The binder covers a largely helical patch on a STAS domain-containing protein from Opitutae. Leucines, isoleucines and aromatic side chains make much of this surface hydrophobic, with charged and polar residues scattered among them. The binder, a 72-residue minibinder, meets it with two helices and the loop between them.

Target sequence: MGINHFPIDDTRRIHFKLHLTSHKLTCRQLFYIAMISTVFTDEILEVTLSVDALDASNATEVKTALQGLSLEGRERVVVDISQVNFIDSSGIGALLFFYKQVDQKLTLRRPTPTVLSVLELLRLHRILEIEPESA

Starting binder: SDDDDEDEDEEERILRAELELLYRILQSIYFLLSSDNSSDSSNDALRELFRDVFRNAGEYERRLRRFRRRRQ

This is the structural model for those sequences.
Amino acid sequence: MGINHFPIDDTRRIHFKLHLTSHKLTCRQLFYIAMISTVFTDEILEVTLSVDALDASNATEVKTALQGLSLEGRERVVVDISQVNFIDSSGIGALLFFYKQVDQKLTLRRPTPTVLSVLELLRLHRILEIEPESA
Amino acid sequence: SDDDDEDEDEEERILRAELELLYRILQSIYFLLSSDNSSDSSNDALRELFRDVFRNAGEYERRLRRFRRRRQ
């Protein structure tokens, strides 16, 4: 009976460990990590979105990548969107979902003039801090 | 056929596209609020956002009516 225990359980534990340590990530996880990068400072989690558009084509993937983040005790998260040239309601929805996830501790940094115009049209500047491209 | 300026048609198209964005974000906020019944401050902020966006959509609807009148 005991030998019927497949190595699958051991393989799953090894795979789980590698996932947690980021030694060997699946192609899907590597794709999500390529869209965002993170830097932890003492007070904040800095996130950079490395996408040229945040819209219906990728909003679900960006939302999923952001959902994987933890502040790890930091007081707020700052998301740099300076590479984003276009944004639509799907992209804004992903940002609002993340806004709730981090308990309003979200700052958007360096929107392009076009993206800033959309953020202001949709009144996001009234509920979260937006640091302008040239403040 | 209509002799209206194609630039005026483009302006109306842009205003309609922006109004559609306002409607779509209202739907997104409503969904976020409906999926979480907690009374935390993030939901209060989203309710205020909903109100602001709803008011702005009304302003766009009024502008589109004036734009159509000017265009005739």
């Amino acid at each position: 009976m005991g030998i019927n225990h497949f190595p699958i359980d051991d393989t799953r534990r090894i795979h789980f460990k590698l996932h947690l340590t980021s030694h060997k990530l699946t192609c899907r996880q590597l794709f999500y990590i390529a869209m965002i990068s993170t830097v932890f400072t003492d007070e904040i989690l800095e996130v950079t979105l490395s996408v040229d558009a945040l819209d219906a084509s990728n909003a679900t993937e960006v939302k999923t990548a952001l959902q994987g983040l933890s502040l790890e005790g930091r007081e707020r998260v700052v998301v740099d969107i300076s590479q984003v040239n276009f944004i639509d309601s799907s992209g804004i929805g992903a940002l609002l979902f993340f806004y709730k996830q981090v308990d309003q501790k979200l700052t958007l940094r360096r929107p392009t003039p076009t993206v800033l115009s959309v953020l202001e049209l949709l009144r996001l500047h009234r509920i979260l801090e937006i640091e302008p491209e040239s403040a | 056929s209509d002799d209206d300026d194609e630039d005026e048609d483009e302006e109306e198209r842009i205003l309609r596209a922006e109004l559609e964005l306002l409607y779509r974000i209202l739907q997104s906020i409503y969904f976020l609020l409906s999926s979480d019944n907690s009374s935390d401050s993030s939901n209060d902020a989203l309710r205020e956002l909903f109100r602001d966006v709803f008011r702005n959509a009304g302003e766009y609807e009024r502008r589109l009516r004036r734009f159509r009148r000017r265009r005739q």

Every structure and effect described here comes from a computational prediction, not a measurement. Each candidate is built on the best design so far, called the parent sequence, and compared with it. All changes are in the binder, and residues numbered above 72 always belong to the target.

## Candidate 1: L49I

L49, in the binder's second helix, rests against the target's L96, R123 and I127. When L49I is introduced into the parent sequence, predicted binding weakens, and the change is dropped. Isoleucine keeps R123 and I127 but misses L96, as does the binder's I25 now. Branching closer to the backbone probably gives it the wrong shape to reach this hydrophobic spot.

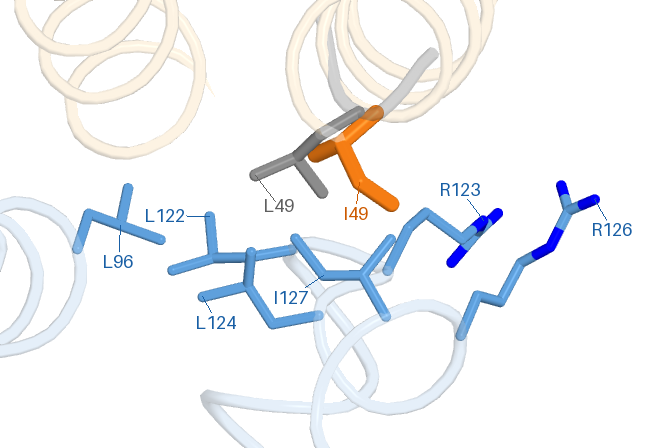
L49I, with the old side chain in gray, the new one in orange, and target residues including L96, R123 and I127 in blue. Dashes in these pictures mark polar contacts in a single prediction; some don't hold up in repeat predictions, and the text doesn't count them.

## Candidate 2: Y60V

Farther along that helix, Y60 leans on the target's L121. Relative to the parent sequence, Y60V seems to leave modelled complex formation unaffected. Valine makes no lasting contact with the target, which suggests that the ring contributes little. With no advantage to the swap, tyrosine stays.

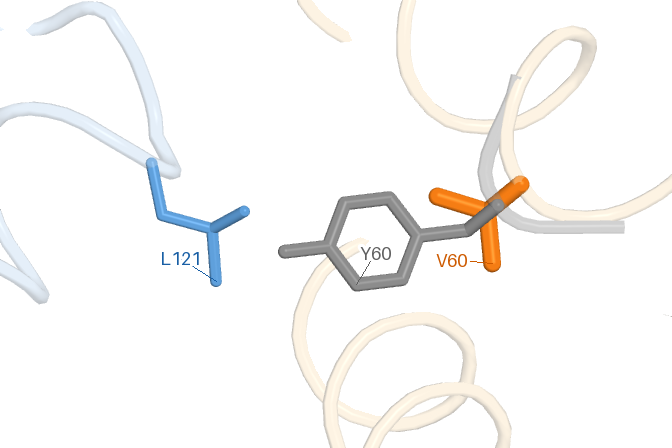
Y60V and the target's L121.

## Candidate 3: R24Y

R24Y replaces a first-helix arginine that touches the target's S89. Predicted affinity goes down, so arginine is retained. Tyrosine still meets S89, but elsewhere L21 loses the target's D88 and L49 loses L96. A rigid ring in place of a flexible, charged chain may shift how the helices sit.

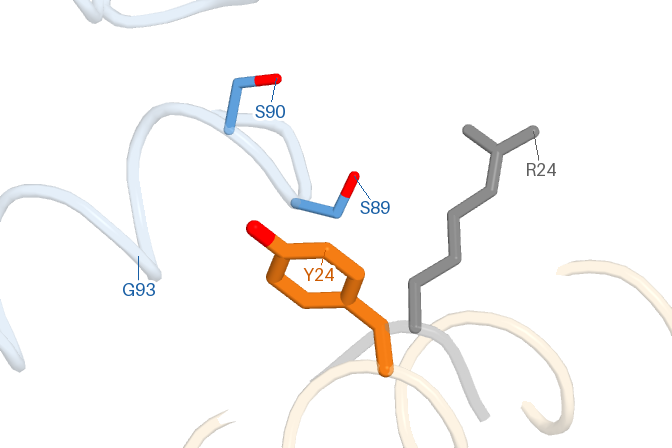
R24Y with the target's S89, S90 and G93.

## Candidate 4: D36W

D36, in the binder's loop, forms a salt bridge with the target's K100. Modelling suggests that with D36W the binder loses affinity, and the change is set aside. Tryptophan lies against F97 and K100 but cannot pair with the lysine's charge, and the binder's L32 and L46 stop packing against K100. The new aromatic contact apparently does not repay those losses.

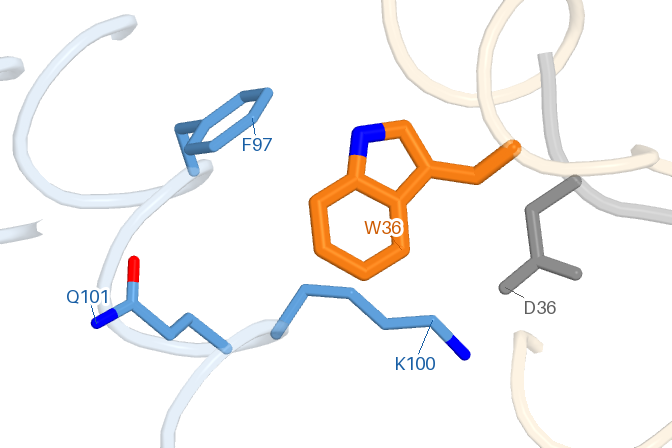
D36W with the target's F97, K100 and Q101.

## Candidate 5: L21I

L21, in the first helix, sits against the target's D88 and S89. The binder with L21I is predicted to underperform the parent sequence by a wide margin, so leucine stays. Isoleucine contacts L121 and L122 instead, while the neighbouring L22 loses L122. The two side chains are isomers, making shape a likelier cause than size or hydrophobicity.

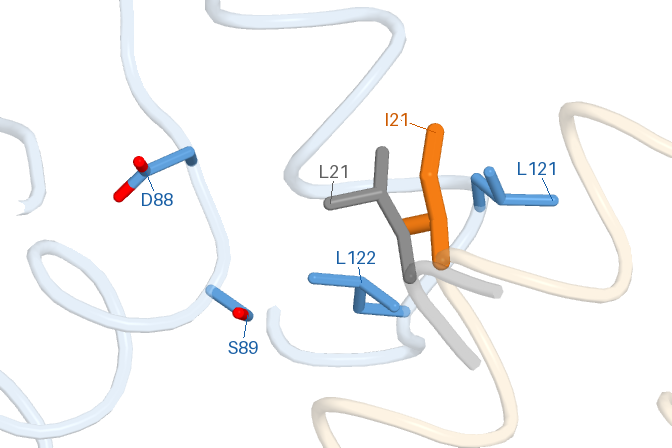
L21I with the target's D88, S89, L121 and L122.

## Candidate 6: S42A

S42, near the start of the second helix, touches the target's Q104. The S42A variant is expected to bind more tightly than the parent sequence, and it becomes the new parent. Alanine keeps Q104 and adds K100, although the D36 salt bridge to that lysine disappears. Alanine favors helices more than serine does, and its methyl group may suit the hydrocarbon stretch of the lysine.

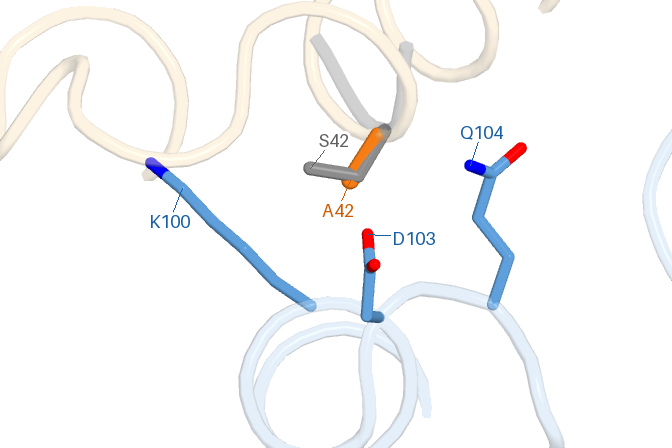
S42A with the target's K100, D103 and Q104.

## Candidate 7: L22A

In the first helix, L22 nestles against the target's L121 and L122. Introducing L22A weakens computed binding, and the change is discarded. Alanine only grazes L122, and the binder's N56 loses its hydrogen bond to the backbone of L121. A methyl group is probably too short to cover these leucines.

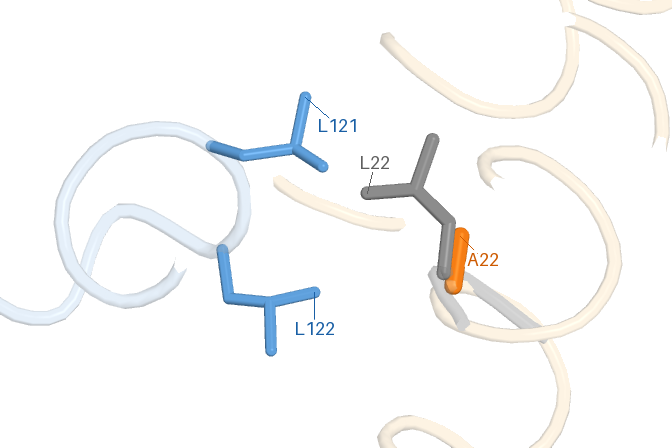
L22A with the target's L121 and L122.

## Candidate 8: A45I and L46K

A45 and L46, neighbours in the second helix, both contact the target's Y99. Together, A45I and L46K are predicted to strongly disfavor complex formation, and neither is kept. The binder cannot be placed reliably on the target, so there are no new contacts to interpret. Crowding at position 45 or a charge in hydrophobic surroundings at 46 could each be responsible.

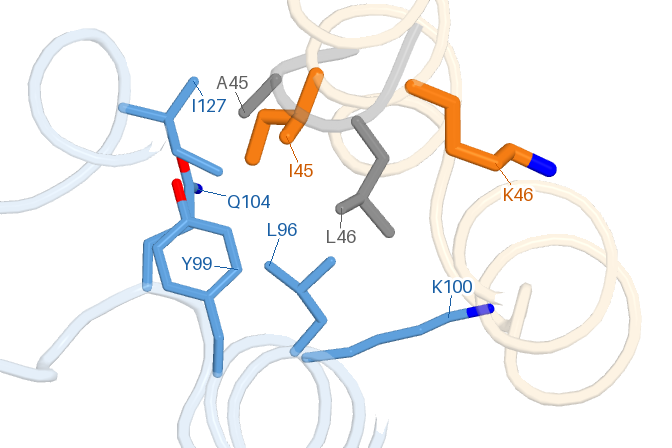
A45I and L46K laid onto the earlier design's pose, with target residues including L96, Y99 and K100.

## Candidate 9: S28E and E48R

S28, in the first helix, only brushes the target's S89 and G93, while E48, in the second, has no stable contact. Predicted affinity for the variant with S28E and E48R goes up, and both changes join S42A in the parent sequence.

E28 now settles against S89 and G93, R48 stays clear of the target, and L22 loses L122. The longer glutamate may fill the space beside a glycine, which has no side chain. Position 48 could still act through overall charge or helix stability, so neither change can take the credit alone.

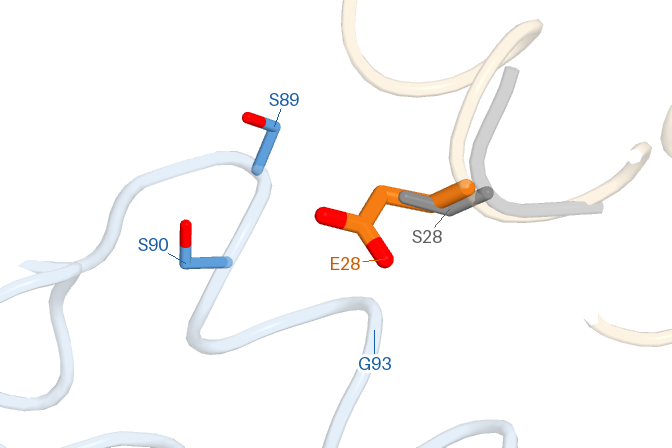
S28E with the target's S89, S90 and G93.

## Candidate 10: N56V

N56, in the second helix, lies against the target's R123 and hydrogen-bonds to it and to the backbone of L121. Modelling suggests that with N56V the binder retains its affinity, and the parent sequence stands. Valine only skims those residues, while L22 regains L122. The hydrogen bonds may be worth little overall, since polar groups give up bonds to water to form them.

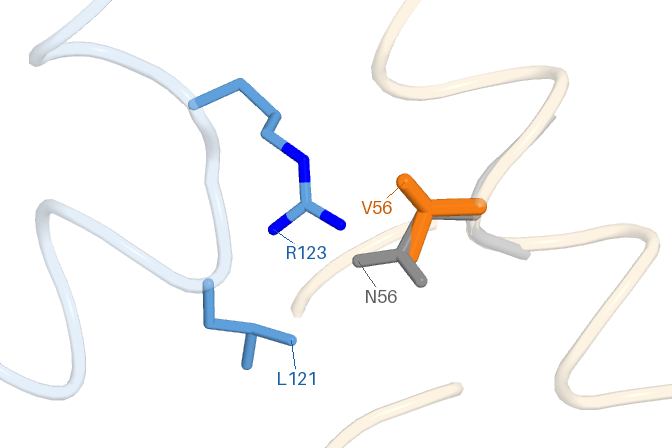
N56V with the target's L121 and R123.

## Candidate 11: L21V and S41P

L21 now contacts the target's D88, S89 and L122, and S41, early in the second helix, hydrogen-bonds to Q104. The binder with L21V and S41P falls short of the parent sequence in predicted binding, so both are dropped. Valine keeps only L122, and proline hardly reaches Q104. Losing D88 and S89 echoes L21I, but the missing hydrogen bond or proline's constrained backbone may also matter.

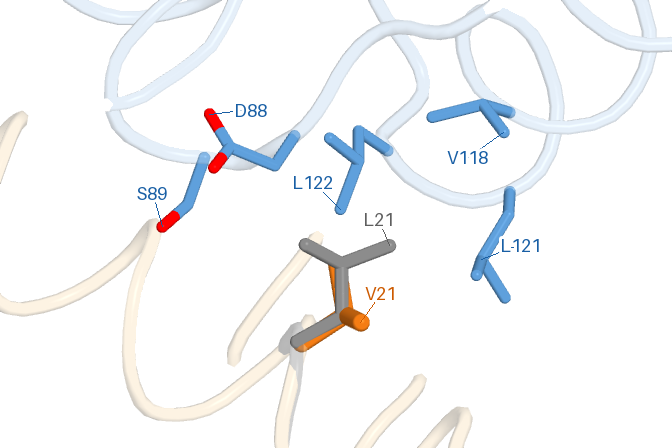
L21V with target residues including D88, S89 and L122.

## Candidate 12: E18Q and N56V

E18Q alters a first-helix residue touching the target's L121, and N56V again replaces the asparagine bonded to L121 and R123. This variant is expected to bind about as well as the parent sequence, which stays in place. Q18 holds on to L121, V56 rests on R123, and the binder's L22 and V53 pick up L122. Since N56V alone is also neutral, the charge at position 18 looks dispensable.

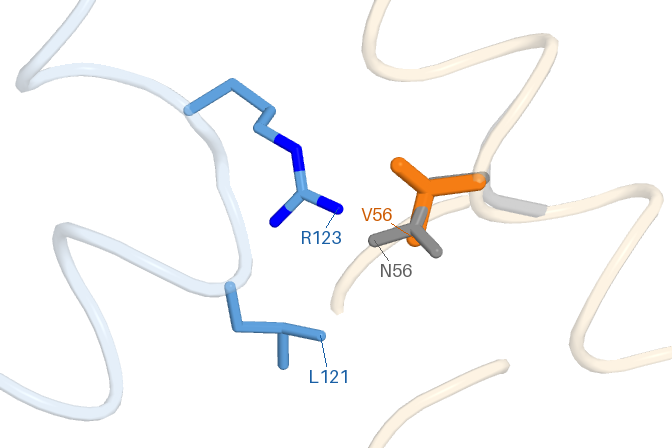
N56V beside the target's L121 and R123.

## Candidate 13: N43A and A45L

In the second helix, N43 hydrogen-bonds to the target's K100 and A45 sits against Y99. When N43A and A45L enter the parent sequence, predicted binding is greatly weakened, and both are rejected. A43 has no lasting contact, L45 meets Q104 instead of Y99, and L46 loses Y99 too. Position 45 may lack room for a large side chain, which would also fit candidate 8, though neither candidate tests that alone.

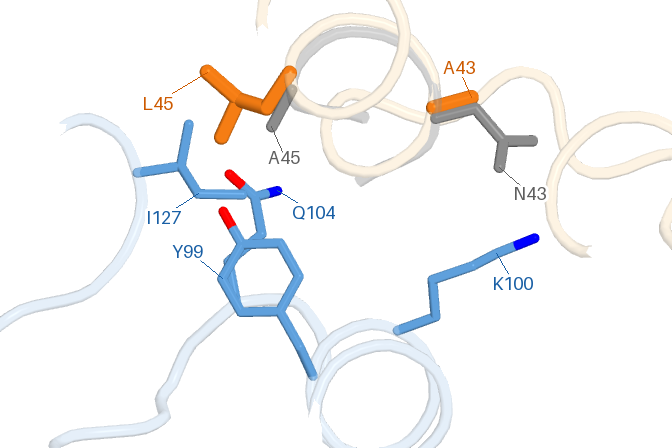
N43A and A45L with the target's Y99, K100, Q104 and I127.

## Candidate 14: R55E

R55 sits in the second helix without consistently touching the target. Reversing its charge with R55E seems to leave computed complex formation unaffected, and arginine stays. Glutamate does not engage the target either, although L46 gains contact with K100. This position is probably too far from the interface for its charge to count.

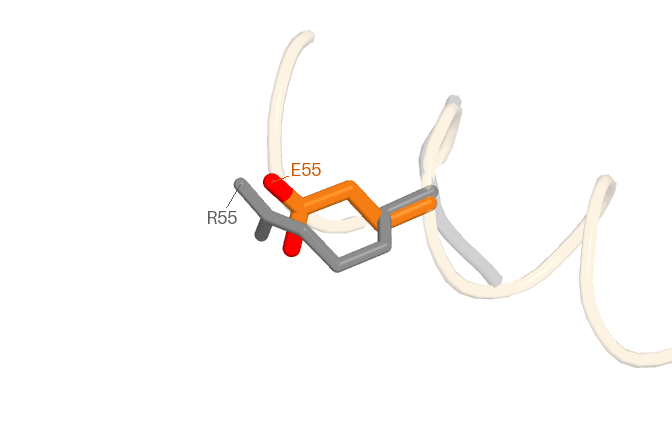
R55E, with no target residue close enough to be drawn.

## Candidate 15: L22A and V53A

L22A and V53A trim a side chain on each helix: L22 contacts the target's L121, and V53 just brushes L122. Predicted affinity goes down, and neither change is carried forward. Both alanines lack steady contact, and Y60 loses L121. L22A is unfavorable by itself in an earlier parent, so it may account for the loss, leaving V53A's part uncertain.

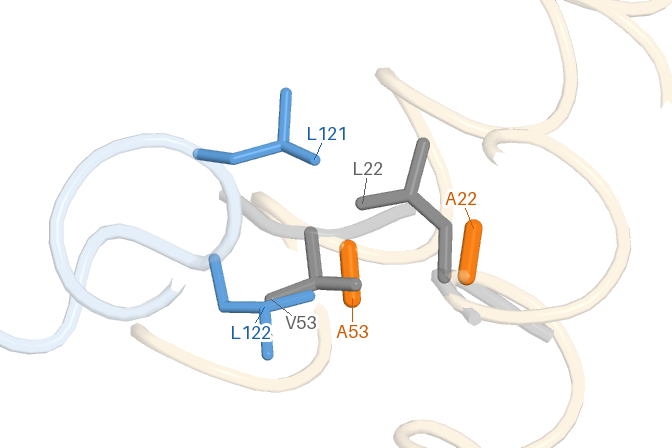
L22A and V53A with the target's L121 and L122.

## Candidate 16: Y60L

Y60L puts leucine in place of the second-helix tyrosine that touches the target's L121. Modelling suggests that the binder keeps about the same affinity, so the parent sequence is unchanged. Like valine before it, leucine makes no stable contact, reinforcing the idea that this position adds little.

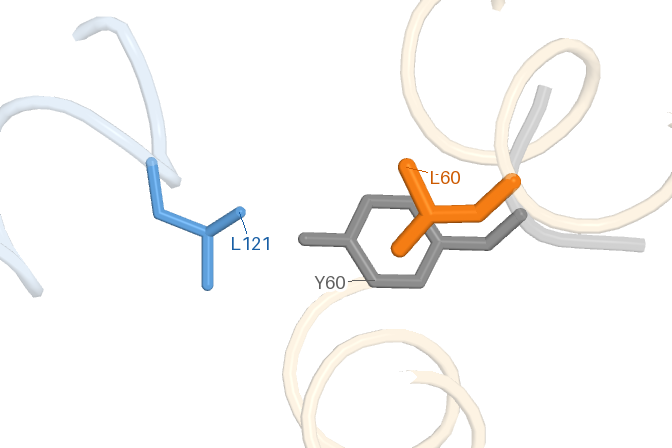
Y60L and the target's L121.

## Candidate 17: L21Y and A42L

L21 lies against the target's D88, S89 and L122, while A42, on the other helix, meets K100 and Q104. The binder with L21Y and A42L is predicted to fall far behind the parent sequence, and both changes are dropped.

Y21 hydrogen-bonds to the backbone of the target's I87 and touches D88, V118, L121 and L122, but not S89. L42 adds Y99, yet A45 and L46 both lose that ring, and N43 loses its hydrogen bond to K100. The larger side chains may win their contacts by displacing others, though their separate effects are unknown.

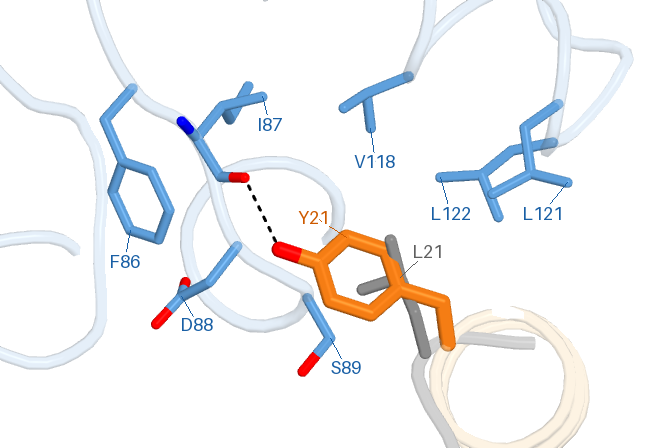
L21Y with target residues including I87, D88, V118, L121 and L122.

## What the predictions favor

The best design overall is candidate 9, which carries S28E, S42A and E48R. It is predicted to bind better than the starting binder, and its confidently modelled interface again includes the salt bridge from D36 to the target's K100.

Final binder: SDDDDEDEDEEERILRAELELLYRILQEIYFLLSSDNSSDSANDALRRLFRDVFRNAGEYERRLRRFRRRRQ

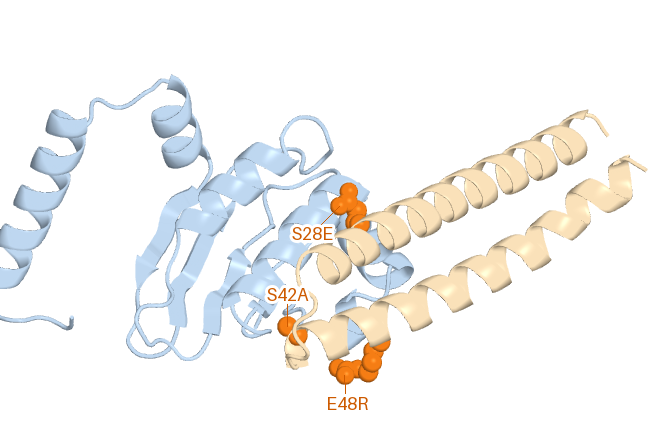
The whole final complex, with the target in pale blue, the binder in pale orange and the side chains that differ from the start as orange spheres.

On the hydrophobic part of this target, the predictions favor leucines: binder L21 spanning D88, S89 and L122, L22 covering L121, and L49 reaching L96 and I127. Shape appears to matter, since even isoleucine is disfavored at 49 and strongly so at 21, while alanine seems too small at 22. I25 and L32 also lie on this surface but are untested.

Around the target's Y99, K100 and Q104, the predictions favor alanine over serine at 42 and aspartate over tryptophan at 36. Paired changes suggest, less firmly, keeping A45 small, L46 hydrophobic, and S41 and N43 able to hydrogen-bond. Near the target's S89 and G93, glutamate at 28 is favored, at least together with arginine at 48.

Binder positions 18, 55, 56 and 60 tolerate the changes tried, with no predicted gain. The moves to avoid are putting beta-branched residues at 21 or 49, trimming L22, and adding aromatic bulk at 24 or 36. Large side chains at 21, 42 and 45 also deserve caution, as every candidate that enlarges one of them is predicted to bind far more weakly.